# Mutating a minibinder against a fungal very-long-chain (3R)-3-hydroxyacyl-CoA dehydratase

The target, a very-long-chain (3R)-3-hydroxyacyl-CoA dehydratase from Sordariomycetes: MAKSKPASGPSSRPQRTQNPYLLLYNSASFLLWSYILVTAFTTYLSAGNAAVWNRLHLAVRWTETLAALEIAHAIFGLVRASPLTTAVQVAGRNTLVWAICRNYPDVAAANWAYTSMVIAWSVADVVRFVYFALDGVFGQVPGWLVWLRYNMFIVLYPPGILSEAWLCYKIIEPSKSRNPMYQYLLWTGITFYVPASYVLFSHMFSQRRKMAQKNAVTAKPQGKQQ

The starting minibinder, 86 residues long: GLEFILALEFHEFLLAIVNYLLEKYRARYEEAKKTDPDEADEIRPIVIALEMMRDQLRFNIVLLKKQVKIEEEKEKAEKGEKHHHN

In silico complex, binder last:
């Protein structure tokens, strides 16, 4: 019976592969959002917005409910994410799927904005979860995926944000007859997209700029040595 | 009635949160201006956004207080009509 020597050298790299719970969560979430993305896209092309709603509203709702676990991941230190930022993001999406779309299905089913929102969410989350799953398994991520993660928000976030705000706007009138209070909550929510978008884009462009600076420094001084 | 009071209380709760965060981020911004201009540039959008949210909440609270008063006047009128039936 040969005794293997304890690994003492690269303990920081195996840390990611040593957290099987996060790998399972990221991989499962990748598969769920991939299913949603492919189904949303193919269903929209074959049968339109209402079919996307009919086929996917439960999957989207429960997949985003599962994302509430990310708040716990941040609180308990499993990931280096802000619990407050994570909670705000998860709460916003869950409000849309549980309170807005579920309670006004005729509006969600009829509207291009639901399909646009689901596709934008799916693309963003597929990229995010495959990034973290590959990083956790291999300790590195292909350069094209790093580029996607830091650049796709320019294209994905405007239609996603507009779709979310549009859905909130479209339910203002139906919500008045249900409960007059809802119009004040909906207008407050809609107007908060403006300052929230300003912060989000300011942060993402700052991160993109820092990544570009890092790549320029890394690419320059050692080219002779290969 | 109660629905408008709950909406008002929720908006006042949000305003308290926004004012707390604004106090914290303004303090960080003023310190960063002295010691780390790059950090100050990252904090400034957050301060601006919190100020926008505060102002929107203040405006909505004024509207909700007016609506609560309208609902209280409607309830008084209904009770007056009920007493006329007796």
């Amino acid at each position: 019976m040969a005794k293997s020597k304890p690994a003492s050298g690269p303990s920081s790299r195996p840390q990611r592969t040593q957290n099987p719970y996060l790998l399972l969560y990221n991989s499962a979430s990748f598969l769920l959002w991939s299913y949603i993305l492919v189904t949303a896209f193919t269903t929209y092309l074959s049968a339109g917005n209402a079919a996307v709603w009919n086929r996917l509203h439960l999957a989207v709702r429960w997949t985003e409910t599962l994302a509430a676990l990310e708040i716990a991941h941040a609180i308990f230190g499993l990931v280096r994410a802000s619990p407050l930022t994570t909670a705000v993001q998860v709460a916003g999406r869950n409000t849309l799927v549980w309170a807005i779309c579920r309670n006004y299905p005729d509006v969600a089913a009829a509207n291009w904005a639901y399909t646009s929102m689901v596709i934008a969410w799916s693309v963003a989350d597929v990229v995010r979860f495959v990034y973290f799953a590959l990083d956790g398994v291999f300790g590195q991520v292909p350069g094209w995926l790093v580029w996607l993660r830091y650049n796709m928000f320019i294209v994905l976030y405007p239609p996603g944000i507009l779709s979310e705000a549009w859905l909130c706007y479209k339910i203002i009138e139906p919500s008045k007859s249900r409960n007059p209070m809802y119009q004040y909550l909906l207008w407050t929510g809609i107007t908060f997209y403006v300052p929230a978008s300003y912060v989000l884009f300011s942060h993402m462009f700052s991160q993109r700029r820092k990544m570009a600076q890092k790549n320029a420094v890394t690419a320059k001084p050692q080219g002779k040595q290969q | 009635g109660l629905e408008f009071i709950l909406a008002l209380e929720f908006h006042e709760f949000l305003l308290a949160i926004v004012n707390y965060l604004l106090e914290k981020y303004r303090a960080r911004y003023e310190e960063a201006k002295k010691t780390d201009p790059d950090e100050a540039d990252e904090i400034r959008p957050i301060v601006i956004a919190l100020e926008m949210m505060r102002d929107q909440l203040r405006f909505n609270i004024v509207l909700l207080k007016k609506q609560v008063k309208i609902e209280e006047e409607k309830e008084k009128a209904e009770k007056g009509e009920k007493h006329h039936h007796n």

The site was a largely hydrophobic, helical stretch of the target from P180 to K210, with the loop residue N179 at one end and L84 nearby. Binder helix 1 lay against target N179 to T188. Binder helix 2 ran from target Y184 past F192, P195 and Y198 to K210, which formed a salt bridge with binder E42.

All structures here were computed, and every verdict rests on a prediction of the interface rather than a measured affinity. Each mutant was built on the best design so far, called the reference, and compared with it.

## Both helices around target Y184

L64I was predicted to be harmless. On binder helix 2, leucine had packed against the ring of target Y184, and isoleucine did the same. The two side chains match in size and hydrophobicity, and the shift in branching seemed to matter little. The starting design remained the reference.

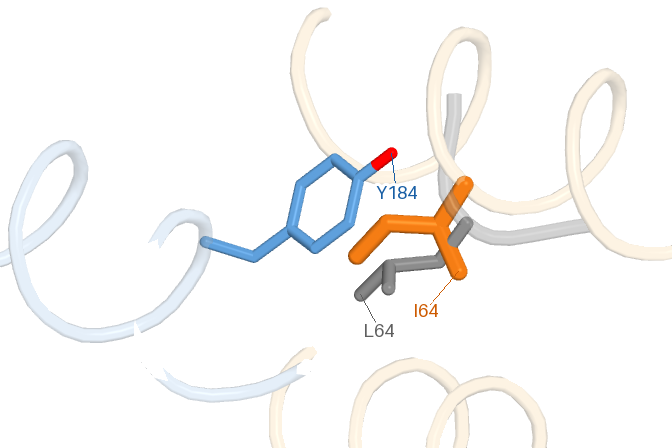
L64I beside target Y184, with the old side chain in gray, the new one in orange and target residues in blue. Here and below, any dashes link polar atoms that lie close in one sampled model; the text goes by what most predictions agree on, which may be fewer bonds.

With F4V+A7Y, the modelled interface deteriorated severely. In the reference, binder F4 had rested on target P180 and Y184, and binder A7 on target M181. The mutant could not be placed reliably on the target, so its contacts could not be read. Valine may have been too short to replace the ring, or tyrosine too large for the space around alanine. The mutations could not be judged separately, and both were dropped.

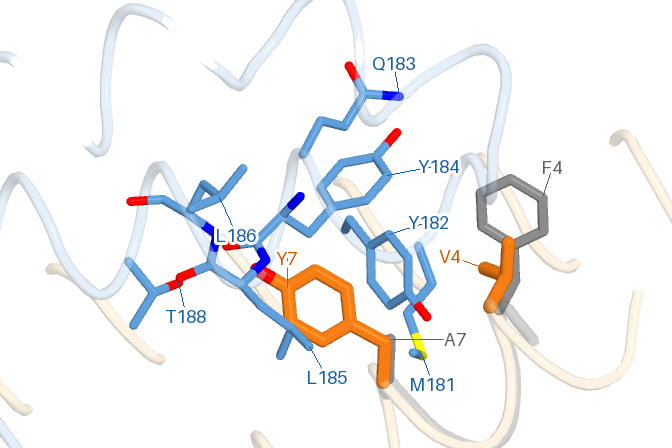
F4V+A7Y overlaid on the pose of the reference, with target M181 to L186 and T188.

Computed binding went up with L64I+Q67R. Binder I64 packed on target Y184 as leucine had. Binder Q67 had only grazed that tyrosine, whereas R67 formed a hydrogen bond with it. Arginine is long and flexible, and can offer a hydrogen bond donor to a partner that glutamine struggles to reach. Since L64I alone had made no difference, the gain probably came from Q67R, although it was not tested by itself. This mutant became the reference, carrying both mutations forward.

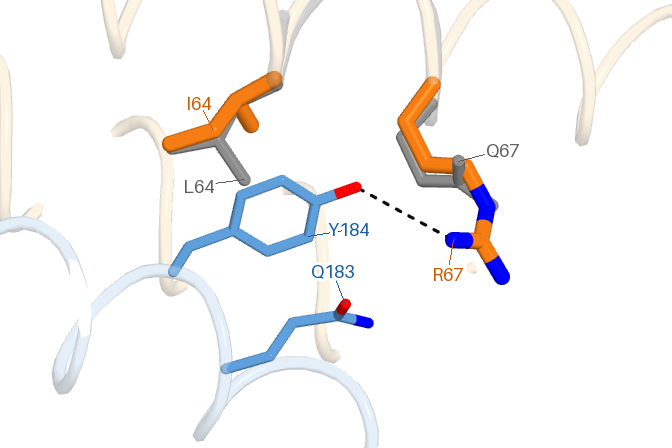
L64I+Q67R with target Q183 and Y184.

## Helix 2 along target W187 to Y198

I48Y left computed binding about where it was. Binder I48 had packed on target Y198, and the new tyrosine did so too, without finding another partner. An aliphatic side chain apparently covered this ring as well as an aromatic one. Isoleucine was retained.

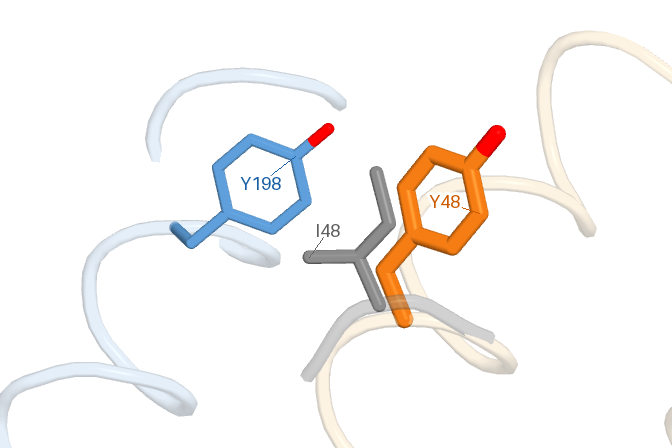
I48Y next to target Y198.

The modelled interface improved with N60Y. Binder N60, on helix 2, had formed a hydrogen bond to target T188. Tyrosine gave up that bond but packed on target W187 and T188, and made hydrogen bonds to the W187 backbone and to T191. This patch mixes nonpolar surface with polar groups, which plausibly suited a large ring tipped with a hydroxyl better than a short amide. Y60 was carried into the new reference.

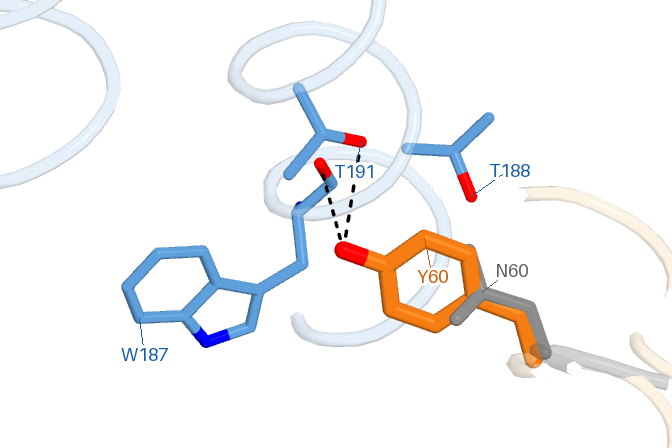
N60Y with target W187, T188 and T191.

## The start of helix 1 and the middle of helix 2

For F4W, the prediction was essentially no change. In the current reference, binder F4 packed on target P180, while tryptophan spread across P180, M181 and Y184. There was evidently room for the larger ring, but the wider contact brought no predicted advantage, and F4 stayed.

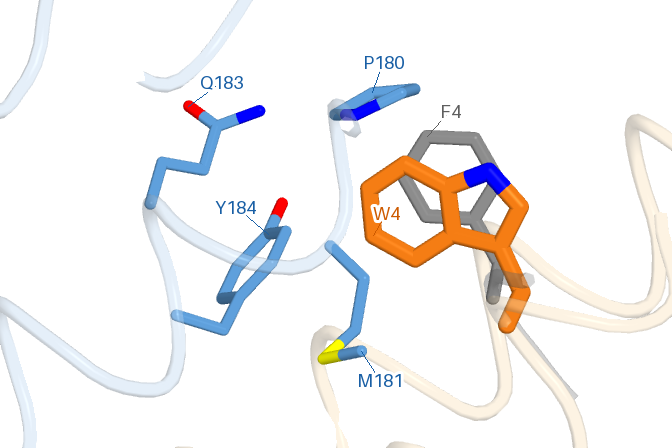
F4W among target P180, M181, Q183 and Y184.

F4M+Q56R was predicted to be very harmful. Methionine at binder position 4 packed on target M181 in place of P180. On helix 2, binder Q56 had packed on target T191 and F192 and formed a hydrogen bond to the T191 backbone, but arginine made only glancing contact with either residue. Binder Y60 also lost its hydrogen bond to T191, although binder H11 gained packing on target T188.

A long, charged side chain may have fitted poorly where the neutral amide had sat, unsettling Y60 one turn away. The loss of the ring at position 4 could also have contributed, so neither mutation could be blamed alone. The reference was unchanged.

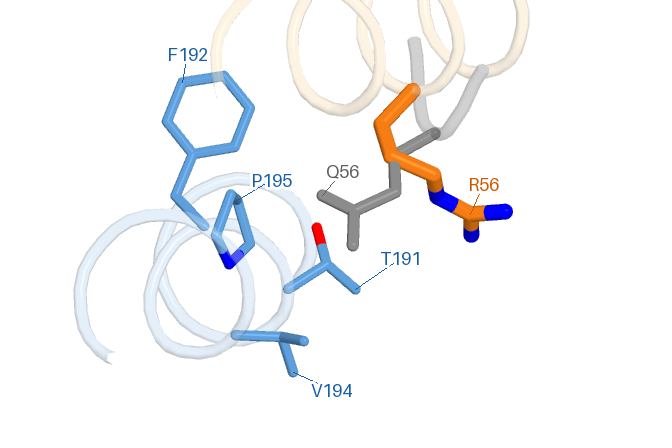
Q56R, from the mutant F4M+Q56R, with target T191, F192, V194 and P195.

E3P was predicted to be helpful. Binder E3 had lain against target N179, whereas proline packed on target P180. Further along helix 1, binder L6 gained contact with target M181 and binder H11 with target T188. Proline is often well tolerated in the first turn of a helix, where its missing backbone NH costs little. Here it replaced a charge with a rigid, nonpolar ring, and may have helped seat the helix on the hydrophobic surface. The mutant became the reference.

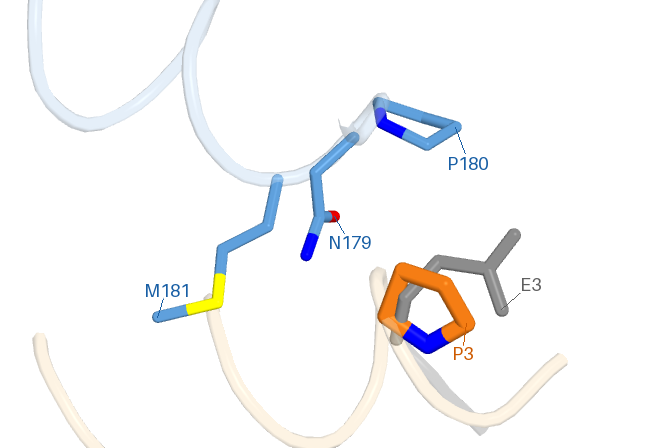
E3P beside target N179, P180 and M181.

## Side chains further along both helices

L21F+A49G made no appreciable difference to the modelled interface. Neither leucine nor phenylalanine at binder position 21 held a consistent contact with the target. Binder A49 had packed on target P195, and glycine only brushed P195, Y198 and V199. Meanwhile, binder M53 gained packing on target A196, binder Q56 on P195 and binder H11 on L185. Those shifts may have offset the missing methyl group. Neither mutation was kept.

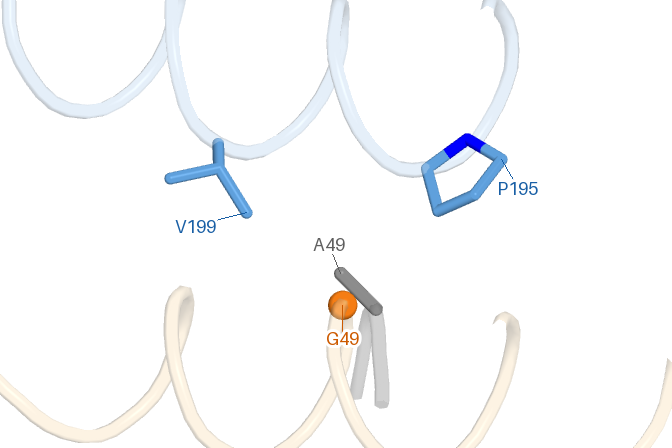
A49G, from the mutant L21F+A49G, with target P195 and V199.

Computed binding held level with A7V+F10M. Binder A7 had packed on target M181 and Y184, and valine packed on M181 and L185. Methionine at binder position 10 took over the phenylalanine's contact with L185.

The start of helix 1 also traded partners. Binder L2 gained target Y182, and binder F4 gained N179 and M181 while losing Y184. Binder P3 lost P180, and binder L6 lost M181. The helix seemed to absorb these modest hydrophobic swaps by settling differently, with no net benefit, and the reference stood.

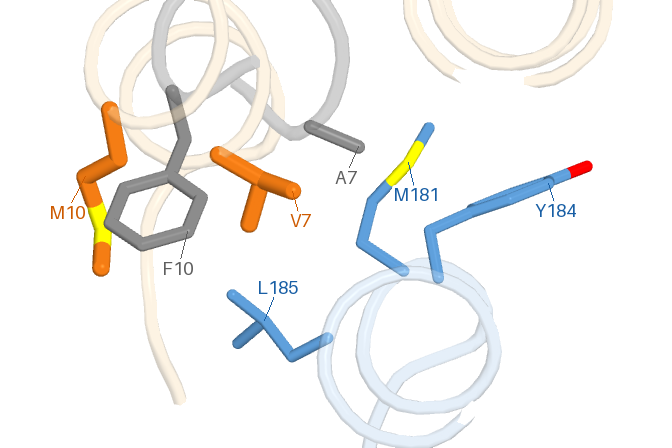
A7V+F10M against target M181, Y184 and L185.

R44M was predicted to be harmless. Neither side chain at this helix 2 position kept a stable contact with the target, which probably explained why removing the charge mattered so little. Binder M52 picked up packing on target V194 without shifting the outcome. R44 was left in place.

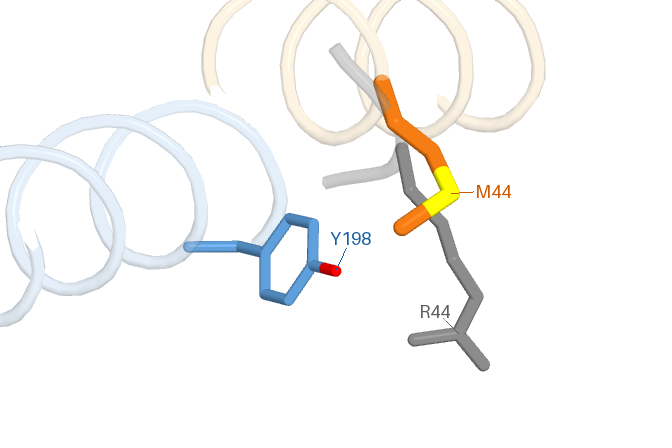
R44M with target Y198.

The modelled interface neither improved nor deteriorated with F4Y. Binder F4 packed on target P180 and Y184 in this reference, and tyrosine kept the same contacts, with no hydrogen bond to the target from its hydroxyl. Taken with F4W, this suggested that any of the three aromatic residues could serve here. Phenylalanine was kept.

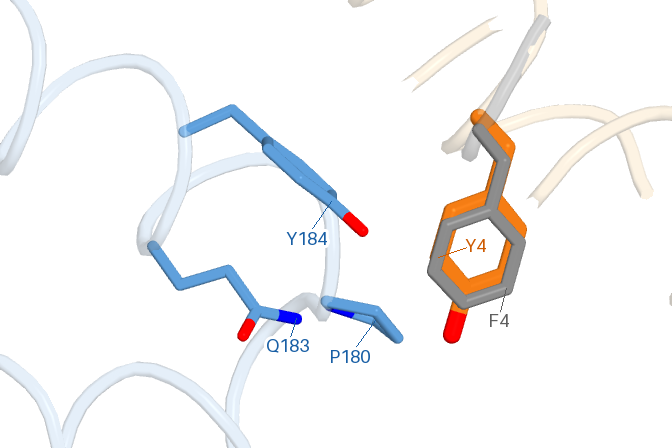
F4Y with target P180, Q183 and Y184.

## Helix 1 near target L84, and the surfaces at M181 and F192

L21F on its own had little effect on computed binding. Binder L21 had no lasting contact with the target, while phenylalanine this time reached target L84. The pairing was chemically reasonable, but it lay away from the main site and had not persisted in the earlier mutant containing F21. The mutation was not adopted.

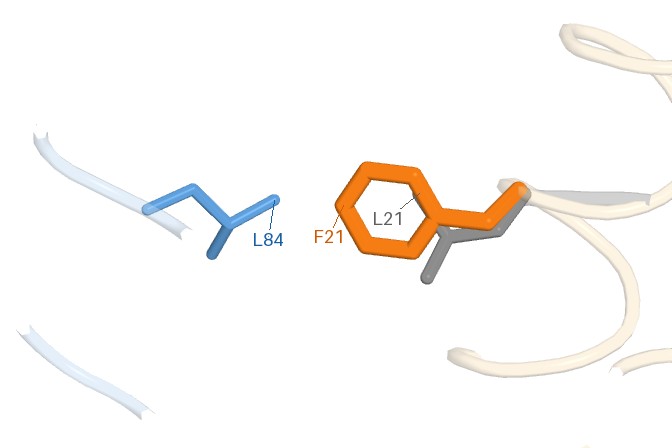
L21F and target L84.

Y25Q was predicted to be neutral. Binder Y25, on helix 1, had only skimmed target L84, and glutamine made no regular contact at all. Gaining a contact with L84 and losing a marginal one had now both left the prediction unchanged, which suggested that this edge contributed little. Y25 stayed.

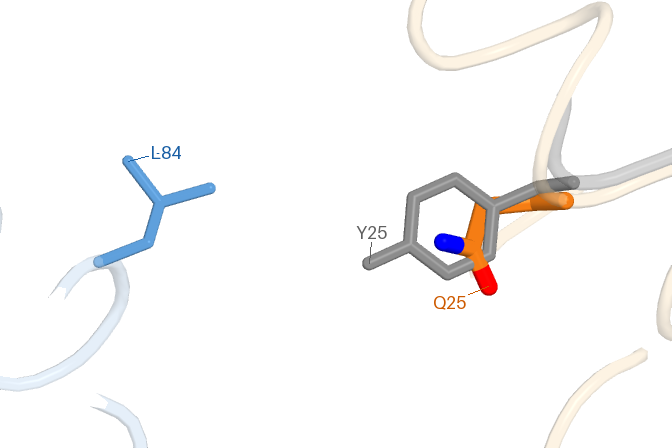
Y25Q and target L84.

Computed binding fell sharply with L6W+M53Y. Tryptophan at binder position 6 still packed on target M181, and tyrosine at position 53 still packed on target F192 and P195. Their neighbors changed more: binder Q56 and L57 both lost contact with F192, and binder P3 lost P180. New packing of binder F4 on M181 and binder Y25 on L84 did not make up the difference.

A rigid ring replacing flexible methionine may have held helix 2 away from F192, and the bulky tryptophan may have displaced the start of helix 1. Either or both could have caused the drop, and the mutant was discarded.

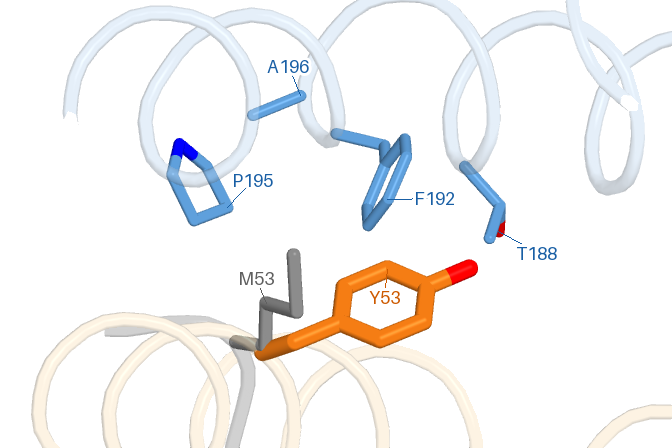
M53Y, from the mutant L6W+M53Y, with target T188, F192, P195 and A196.

## The whole interface

The best design overall was E3P+N60Y+L64I+Q67R: GLPFILALEFHEFLLAIVNYLLEKYRARYEEAKKTDPDEADEIRPIVIALEMMRDQLRFYIVLIKKRVKIEEEKEKAEKGEKHHHN

Its computed binding was far better than that of the starting design, and its interface was modelled with confidence. The hydrogen bond from binder R67 to target Y184 was not among its final contacts, so that explanation for the early gain remained tentative.

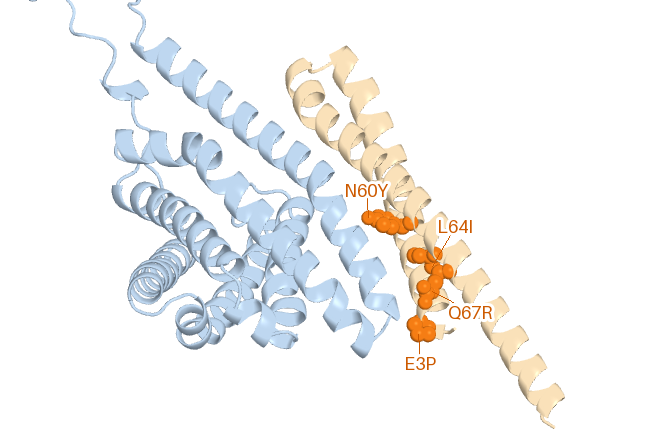
The final complex, with the target in pale blue, the binder in pale orange and the side chains that differ from the start as orange spheres.

The predictions favored a binder that covered the target's hydrophobic stretch closely and placed hydrogen bonds at its threonines. On helix 1, that meant proline at position 3 against target P180, an aromatic ring at 4 over P180 and Y184, and small to medium nonpolar residues at 6 and 7 against M181. Phenylalanine or methionine at 10 covered target L185, and binder H11 formed a hydrogen bond to T188.

On helix 2, the predictions favored tyrosine at 60 across target W187, T188 and T191, and arginine at 67 alongside a branched hydrophobic residue at 64 on Y184. Neutral Q56 and nonpolar M53 and L57 enclosed target F192, a small residue at 49 faced P195, and E42 kept its salt bridge to K210. The substitutions tried at binder positions 21, 25, 44 and 48 offered no predicted gain.

The combinations to avoid, according to the predictions, paired a non-aromatic residue at 4 with tyrosine at 7 or arginine at 56, or put bulky rings at both 6 and 53. These were tested only as pairs, so the warning applies most firmly to the pairs themselves.